Designing a nanobody for an acidic helix on toluene monooxygenase

Carboxylates are awkward things to bind. Water solvates them well, so a protein that covers one usually has to replace the lost hydrogen bonds. This site on toluene monooxygenase, from a Rhodocyclaceae bacterium, sets several on a helix beside nonpolar side chains and a short strand, so a binder has to accommodate both kinds of surface.

Target sequence: MSAFPFISNFQGDFLLQLVVSDVNANMDEVAESAAYHSVGRRVAPQPGKIVRVRKAGEADFFPRQLKVADSGLKPMDCLEFIFANPE

Starting nanobody: QVQLVESGGGLVQPRGSLRLSCAASGFEGPVIRYSWYRQAPGKEREMVSTIFGNTGNINYSDSVKGRFTISRDNAKNTVYLHMNSLKPEDTAVYYCNAKDLSRYPWGQGTQVTVSS

Folding the sequences together gives this model.
């Protein structure tokens, strides 16, 4: 396991949280790790939506299957998690 | 002990439908994801579909997209794979796999055979 810590800025959450994932995780798996700490707690589930991931300050979402190891992300980067319509 | 038990496999004709079930037990915390994999004779095991627990994200391999549907019943701790428009190339042993925080258990598999 090659740990990948990041700061989660989850849509609708008023807390930023430190979350640990794995460099071999893809963006869906990163989003699931972040959602574990936010959705059903301070953030209501949004049925019918998916969760997309982008680097804080950037407009474009990462491809869902892109691995952390291939993304250019560095440990402790801040990621945004946004409810979006399925494609 | 964590257990995943697949059921619902069988012999079906082309263009037929089948529903697989994966009953999960023994997890002490939330399951992060469930996946269906399949392995045809002489081939490596391949991912078919994945459903995530907290985001609700769902993924399908290109070969089954539009034909298969994964769903989850949290009350029964059961994951389903609804397979429609079955083709001979879907013939395989289908395995359920899950991940919680530390474990990656597999089921024993259920055989699906598509032939006329």
């Amino acid at each position: 396991m090659s740990a990948f810590p990041f700061i989660s800025n989850f849509q609708g959450d008023f807390l930023l949280q430190l979350v640990v994932s794995d460099v071999n995780a893809n963006m869906d798996e990163v989003a699931e790790s972040a959602a574990y700490h936010s959705v059903g707690r301070r953030v209501a589930p949004q049925p019918g939506k998916i969760v997309r991931v982008r680097k804080a300050g950037e407009a474009d979402f990462f491809p869902r299957q892109l691995k952390v190891a291939d993304s250019g992300l560095k440990p402790m980067d801040c990621l945004e998690f946004i409810f979006a319509n399925p494609e | 002990q964590v257990q995943l038990v697949e059921s619902g496999g069988g012999l079906v004709q082309p263009r037929g439908s089948l529903r697989l079930s994966c009953a999960a037990s023994g997890f002490e915390g939330p399951v992060i994801r469930y996946s269906w994999y399949r392995q045809a004779p002489g081939k490596e095991r391949e991912m078919v579909s994945t459903i995530f627990g907290n985001t609700g994200n769902i993924n399908y391999s290109d070969s089954v997209k539009g034909r298969f549907t994964i769903s989850r019943d949290n009350a029964k701790n059961t994951v389903y794979l609804h397979m429609n428009s079955l083709k001979p190339e879907d013939t395989a042993v289908y395995y359920c796999n899950a991940k919680d925080l530390s474990r990656y258990p597999w089921g024993q598999g259920t055989q699906v055979t598509v032939s006329s």

Residues are numbered sequentially along each chain, without an antibody numbering scheme. Every structure here, and every gain, loss or tie, is computed rather than measured.

The starting nanobody leans mostly on its CDR2 loop, which lies against the target's helix from Asp28 to Tyr36 and reaches Ile50, Val51 and Arg64. It serves as the first lead, and each trial is compared with the current lead.

Trial 1. What does N57E, in CDR2, do? Result: predicted binding is sharply reduced, and the lead stands. The binder's Asn57 hydrogen-bonds to the target's Asp28 and Val51 backbone, and packs against Asp28 and Ile50. The variant cannot be placed reliably. Glutamate is longer, lacks the amide's donor group and would bring negative charge near Asp28, any of which could be responsible.

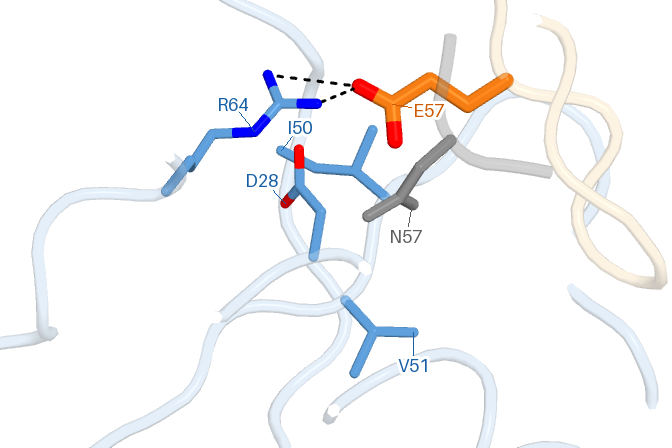
N57E near the target's Asp28, Ile50, Val51 and Arg64, with the old side chain gray, the new one orange and target residues blue. Throughout, dashed lines are the polar contacts of just the one model drawn; the text goes by what most predictions agree on, which may be fewer bonds.

Trial 2. How does the CDR2 substitution N54S fare? Result: it is expected to enhance affinity, and becomes the current lead. Like asparagine, serine hydrogen-bonds to the target's Glu32 through both backbone and side chain. It still touches Ala35 but gives up packing against Glu32 and Tyr36. A hydroxyl suits a carboxylate, though these contacts alone do not explain the gain.

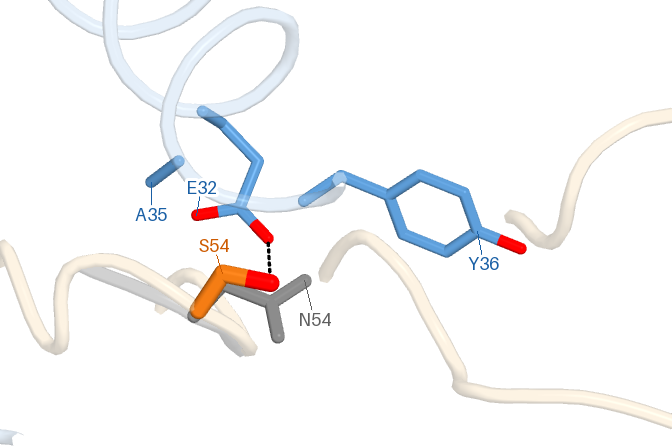
N54S beside the target's Glu32, Ala35 and Tyr36.

Trial 3. What follows from adding a hydroxyl in CDR2 with F52Y? Result: predicted binding is essentially unchanged, so Phe52 stays. Either ring rests on the target's Asp28, Glu29 and Glu32, and the hydroxyl picks up no hydrogen bond.

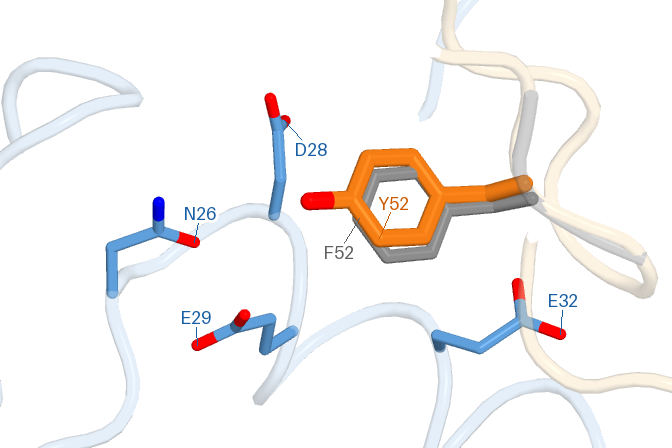
F52Y with the target's Asp28, Glu29 and Glu32.

Trial 4. What is the effect of R33S in CDR1? Result: it is expected to reduce affinity greatly, and is dropped. The binder's Arg33 has no steady contact with the target, yet without it no convincing complex forms in the model. It may support the loops or supply favorable charge near an acidic surface, but the contacts cannot say.

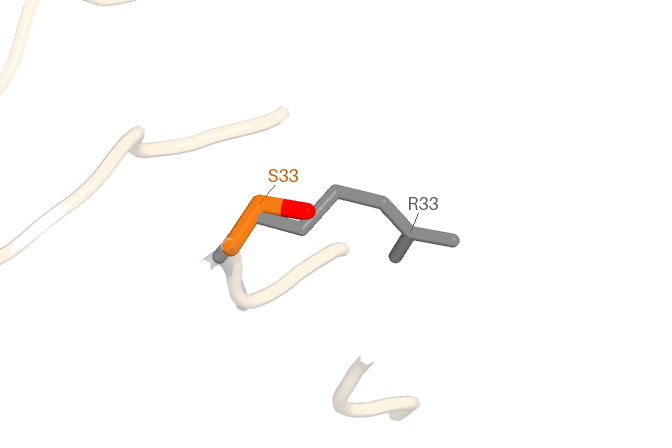
R33S laid onto the earlier design's pose, with no target residue close enough to draw.

Trial 5. What about T55Y and I58L together in CDR2? Result: predicted binding is far weaker, and neither is kept. The binder's Thr55 nestles against the target's Ala31, Glu32 and Val51, hydrogen-bonding to Glu32 through backbone and hydroxyl. Ile58 bonds to the target's Arg64 through its backbone. The variant has no dependable pose. Crowding by tyrosine is plausible, but this trial cannot separate the substitutions.

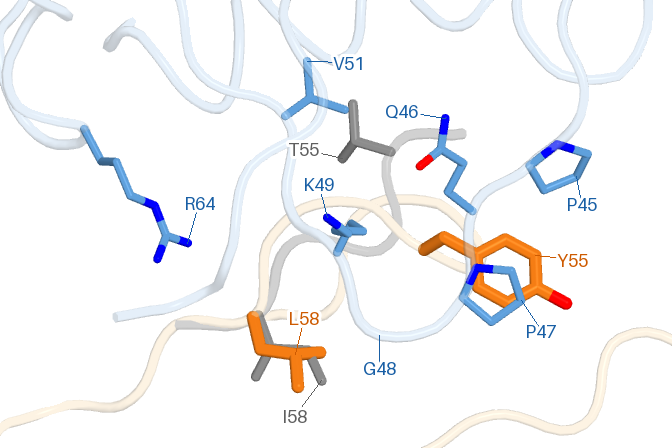
T55Y and I58L laid onto the earlier pose, near the target's Lys49, Val51 and Arg64.

Trial 6. How does L101I, in CDR3, compare? Result: no real change in affinity is expected, and Leu101 remains. Leucine packs against the target's Tyr36, whereas isoleucine only grazes it. Loosening this contact appears to cost little.

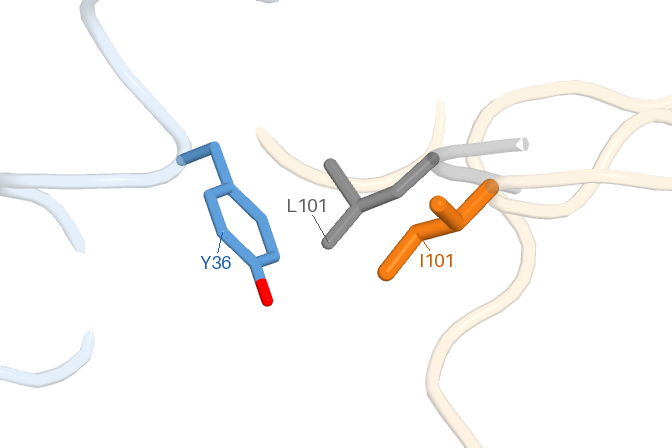
L101I next to the target's Tyr36.

Trial 7. What happens when T55Q is paired with L101Y? Result: predicted binding is heavily reduced, and the lead is retained. Both side chains grow, one where the binder's Thr55 meets the target's Ala31, Glu32 and Val51, the other where Leu101 meets Tyr36. The binding mode becomes uncertain, and either substitution could be the cause.

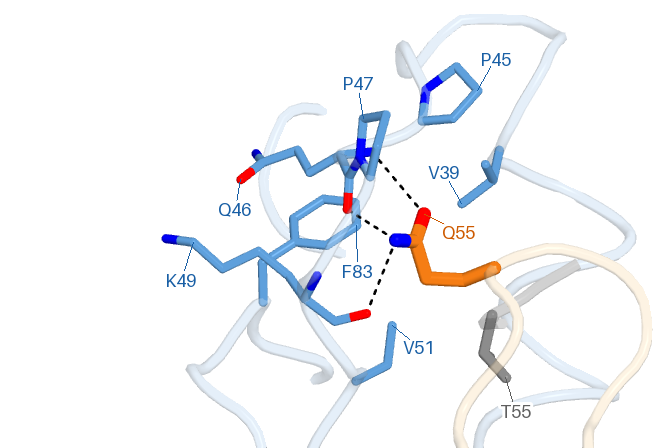
T55Q with target residues including Val39, Lys49 and Val51.

Trial 8. What does a positive charge do in N57K? Result: a large loss of affinity is predicted, so Asn57 stays. Lysine might seem a natural partner for the target's Asp28, but the variant finds no reliable pose. Since both charges fare badly, the likelier requirement is asparagine's compact fit between the target's Asp28 and Val51 backbone.

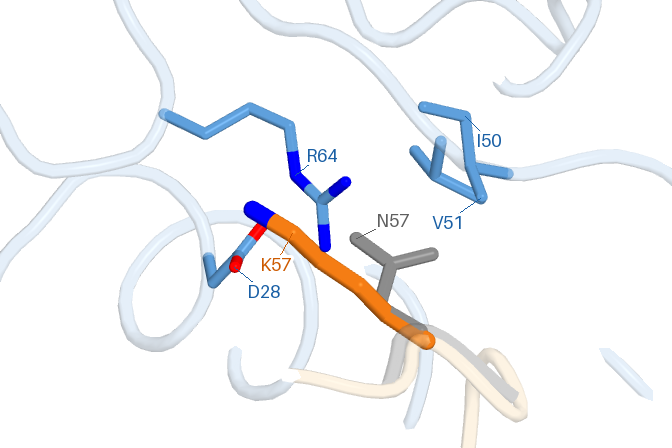
N57K laid onto the earlier pose, near the target's Asp28, Ile50 and Val51.

Trial 9. How do two tyrosines, I32Y in CDR1 and F52Y, perform? Result: predicted binding is about the same, and neither is adopted. The binder's Ile32 only brushes the target's Glu32, while Tyr32 packs against it. Tyr52 repeats phenylalanine's contacts. The extra packing brings no evident benefit.

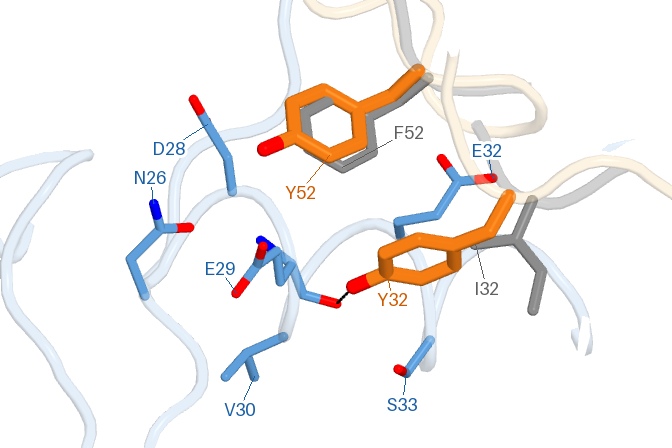
I32Y and F52Y by the target's Asp28, Glu29, Glu32 and Ser33.

Trial 10. What comes of I58E in CDR2? Result: the substitution is expected to be neutral, and Ile58 is kept. The hydrogen bond to the target's Arg64 comes from the binder's backbone and survives the swap. Glutamate forms no salt bridge with that arginine, which may be why its charge adds nothing.

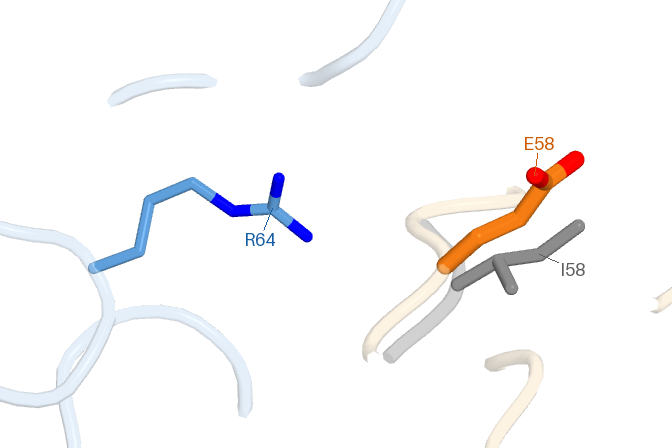
I58E beside the target's Arg64.

Trial 11. What do I32L and S54F do together? Result: predicted binding is improved, and both enter the current lead. Where isoleucine skimmed the target's Glu32, the binder's Leu32 packs against Glu32 and Tyr36. Phe54 loses serine's side-chain hydrogen bond but keeps the backbone bond to Glu32, and covers Glu32, Ala35 and Tyr36. Broader nonpolar contact with the helix probably helps, though neither substitution can be credited alone.

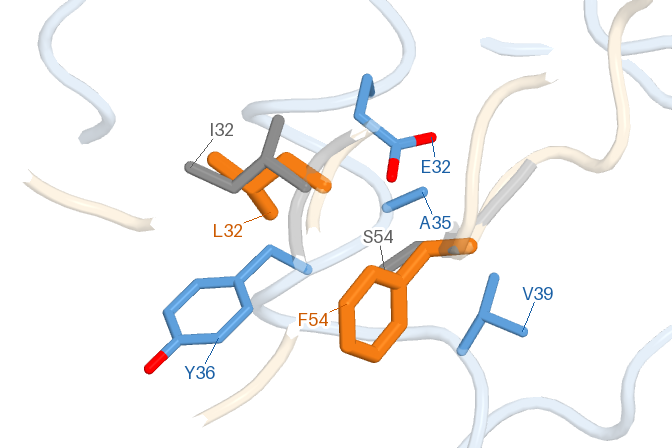
I32L and S54F with the target's Glu32, Ala35, Tyr36 and Val39.

Trial 12. How does F52Y behave alongside Leu32 and Phe54? Result: predicted binding is again unchanged, and the lead keeps phenylalanine. Both rings contact the same three acidic target residues despite the new neighbors.

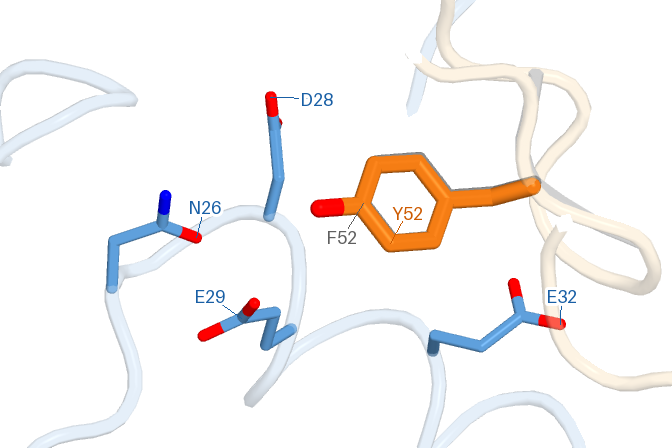
F52Y near the target's Asn26, Asp28, Glu29 and Glu32.

Trial 13. What does T55Y do by itself? Result: it is expected to reduce affinity drastically, and is discarded. Threonine's contacts with the target's Ala31, Glu32 and Val51 give way to an uncertain pose. Tyrosine alone is enough to do the damage, probably because its ring cannot fit between the target's helix and strand.

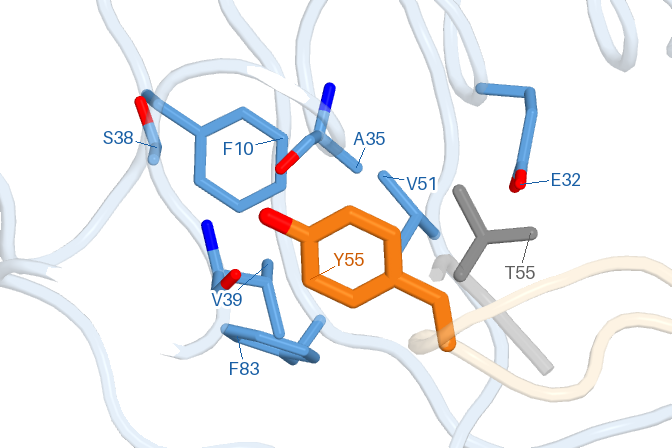
T55Y laid onto the earlier pose, among the target's Glu32, Ala35, Val39 and Val51.

Trial 14. What happens when G53I adds a side chain in CDR2? Result: predicted binding is improved, and Ile53 joins the current lead. Both glycine and isoleucine make a backbone hydrogen bond to the target's Glu32, and no new contact accounts for the gain. Replacing flexible glycine may steady the loop in its binding shape.

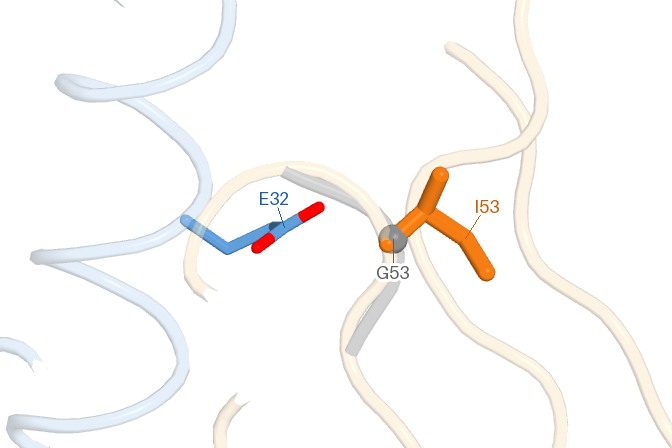
G53I with the target's Glu32.

Trial 15. How does the longer amide of N57Q fare? Result: predicted binding is greatly reduced, and Asn57 is retained. Glutamine keeps the contacts with the target's Asp28, Ile50 and Val51, but others shift. The binder's Ile58 loses its bond to Arg64, and Leu32 comes off Glu32. The binder's Asn59 trades its hydrogen bond with Gln65 for bonds to Asp28 and Arg64. One extra methylene seems to nudge the interface out of register.

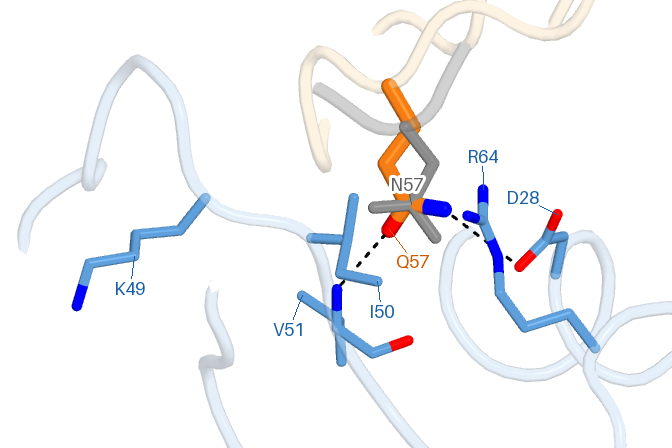
N57Q near the target's Asp28, Ile50, Val51 and Arg64.

Trial 16. And F52Y with Ile53 next door? Result: expected affinity holds level, so Phe52 stays. Packing on the target's Asp28, Glu29 and Glu32 persists, suggesting that the ring does the work with or without a hydroxyl.

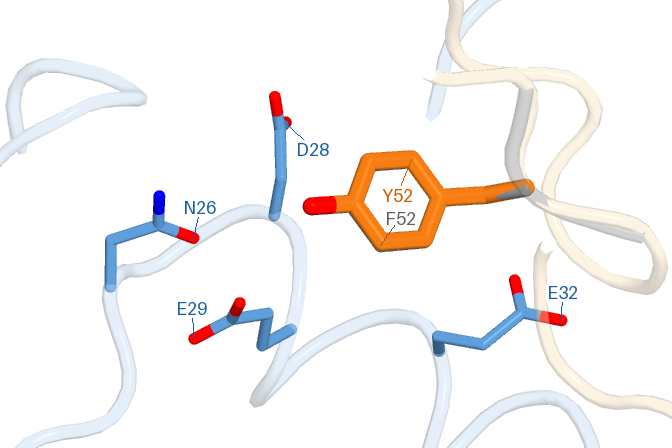
F52Y alongside the target's Asp28, Glu29 and Glu32.

Trial 17. What about T55A combined with Y104D in CDR3? Result: predicted binding is effectively unchanged, and neither is carried forward. Alanine keeps the packing on the target's Ala31 and Val51 and the backbone bond to Glu32, but loses threonine's other Glu32 contacts. The binder's Asn57 gains packing on Asp28, while Leu32 leaves Glu32. Neither residue at binder position 104 steadily touches the target.

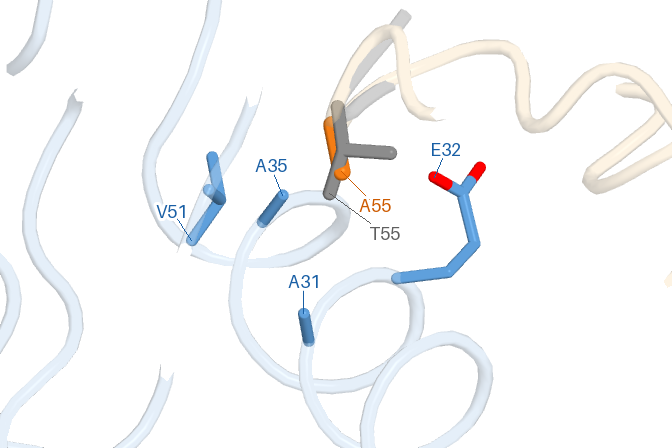
T55A with the target's Ala31, Glu32, Ala35 and Val51.

Trial 18. What does T55A do alone? Result: affinity is expected to stay much the same, and Thr55 remains. The contacts shift just as in the previous trial, so Y104D was apparently not masking an effect. Small size seems to matter more here than the hydroxyl's bond to the target's Glu32.

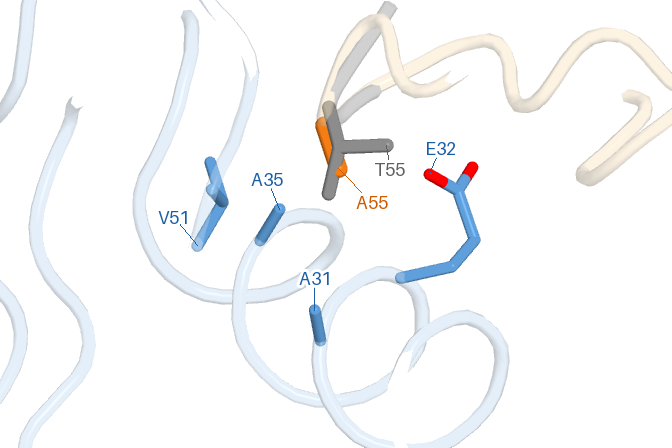
T55A alone, among the target's Ala31, Glu32, Ala35 and Val51.

The best design is the lead from trial 14, which differs from the start by I32L, G53I and N54F. Its predicted binding is greatly improved, and its interface is modelled with confidence.

Final nanobody: QVQLVESGGGLVQPRGSLRLSCAASGFEGPVLRYSWYRQAPGKEREMVSTIFIFTGNINYSDSVKGRFTISRDNAKNTVYLHMNSLKPEDTAVYYCNAKDLSRYPWGQGTQVTVSS

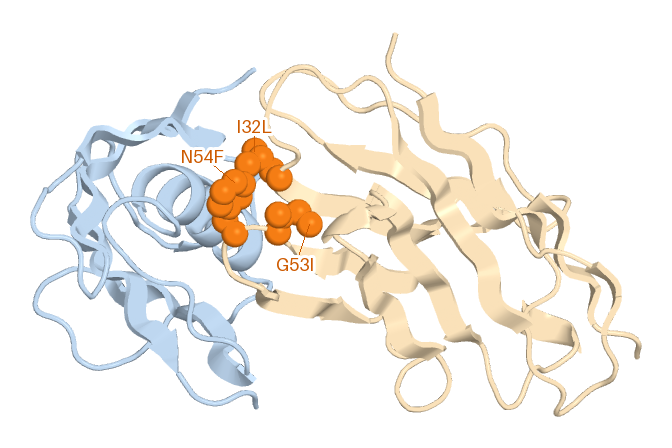
The final complex, with the target pale blue, the binder pale orange and side chains that differ from the start as orange spheres.

The predictions favor a binder whose CDR2 backbone, at positions 53 to 55, hydrogen-bonds to the target's Glu32, with nonpolar groups packed around it. Either Phe or Tyr at binder position 52 covers the acidic patch. The pair Leu32 and Phe54 suits the helix near the target's Tyr36, which the binder's Pro30 and Leu101 also touch. Isoleucine is preferred to glycine at 53.

Toward the target's strand, fit looks stricter. Binder position 55 needs a small residue, Thr or Ala, and 57 needs Asn to bridge the target's Asp28 and Val51. Position 58 reaches the target's Arg64 through its backbone and accepts Ile or Glu, while the binder's Asn59 bonds to Gln65. The predictions argue against tyrosine at 55, against Glu, Lys or Gln at 57, and against trading the binder's Arg33 for serine, even though it makes no steady contact.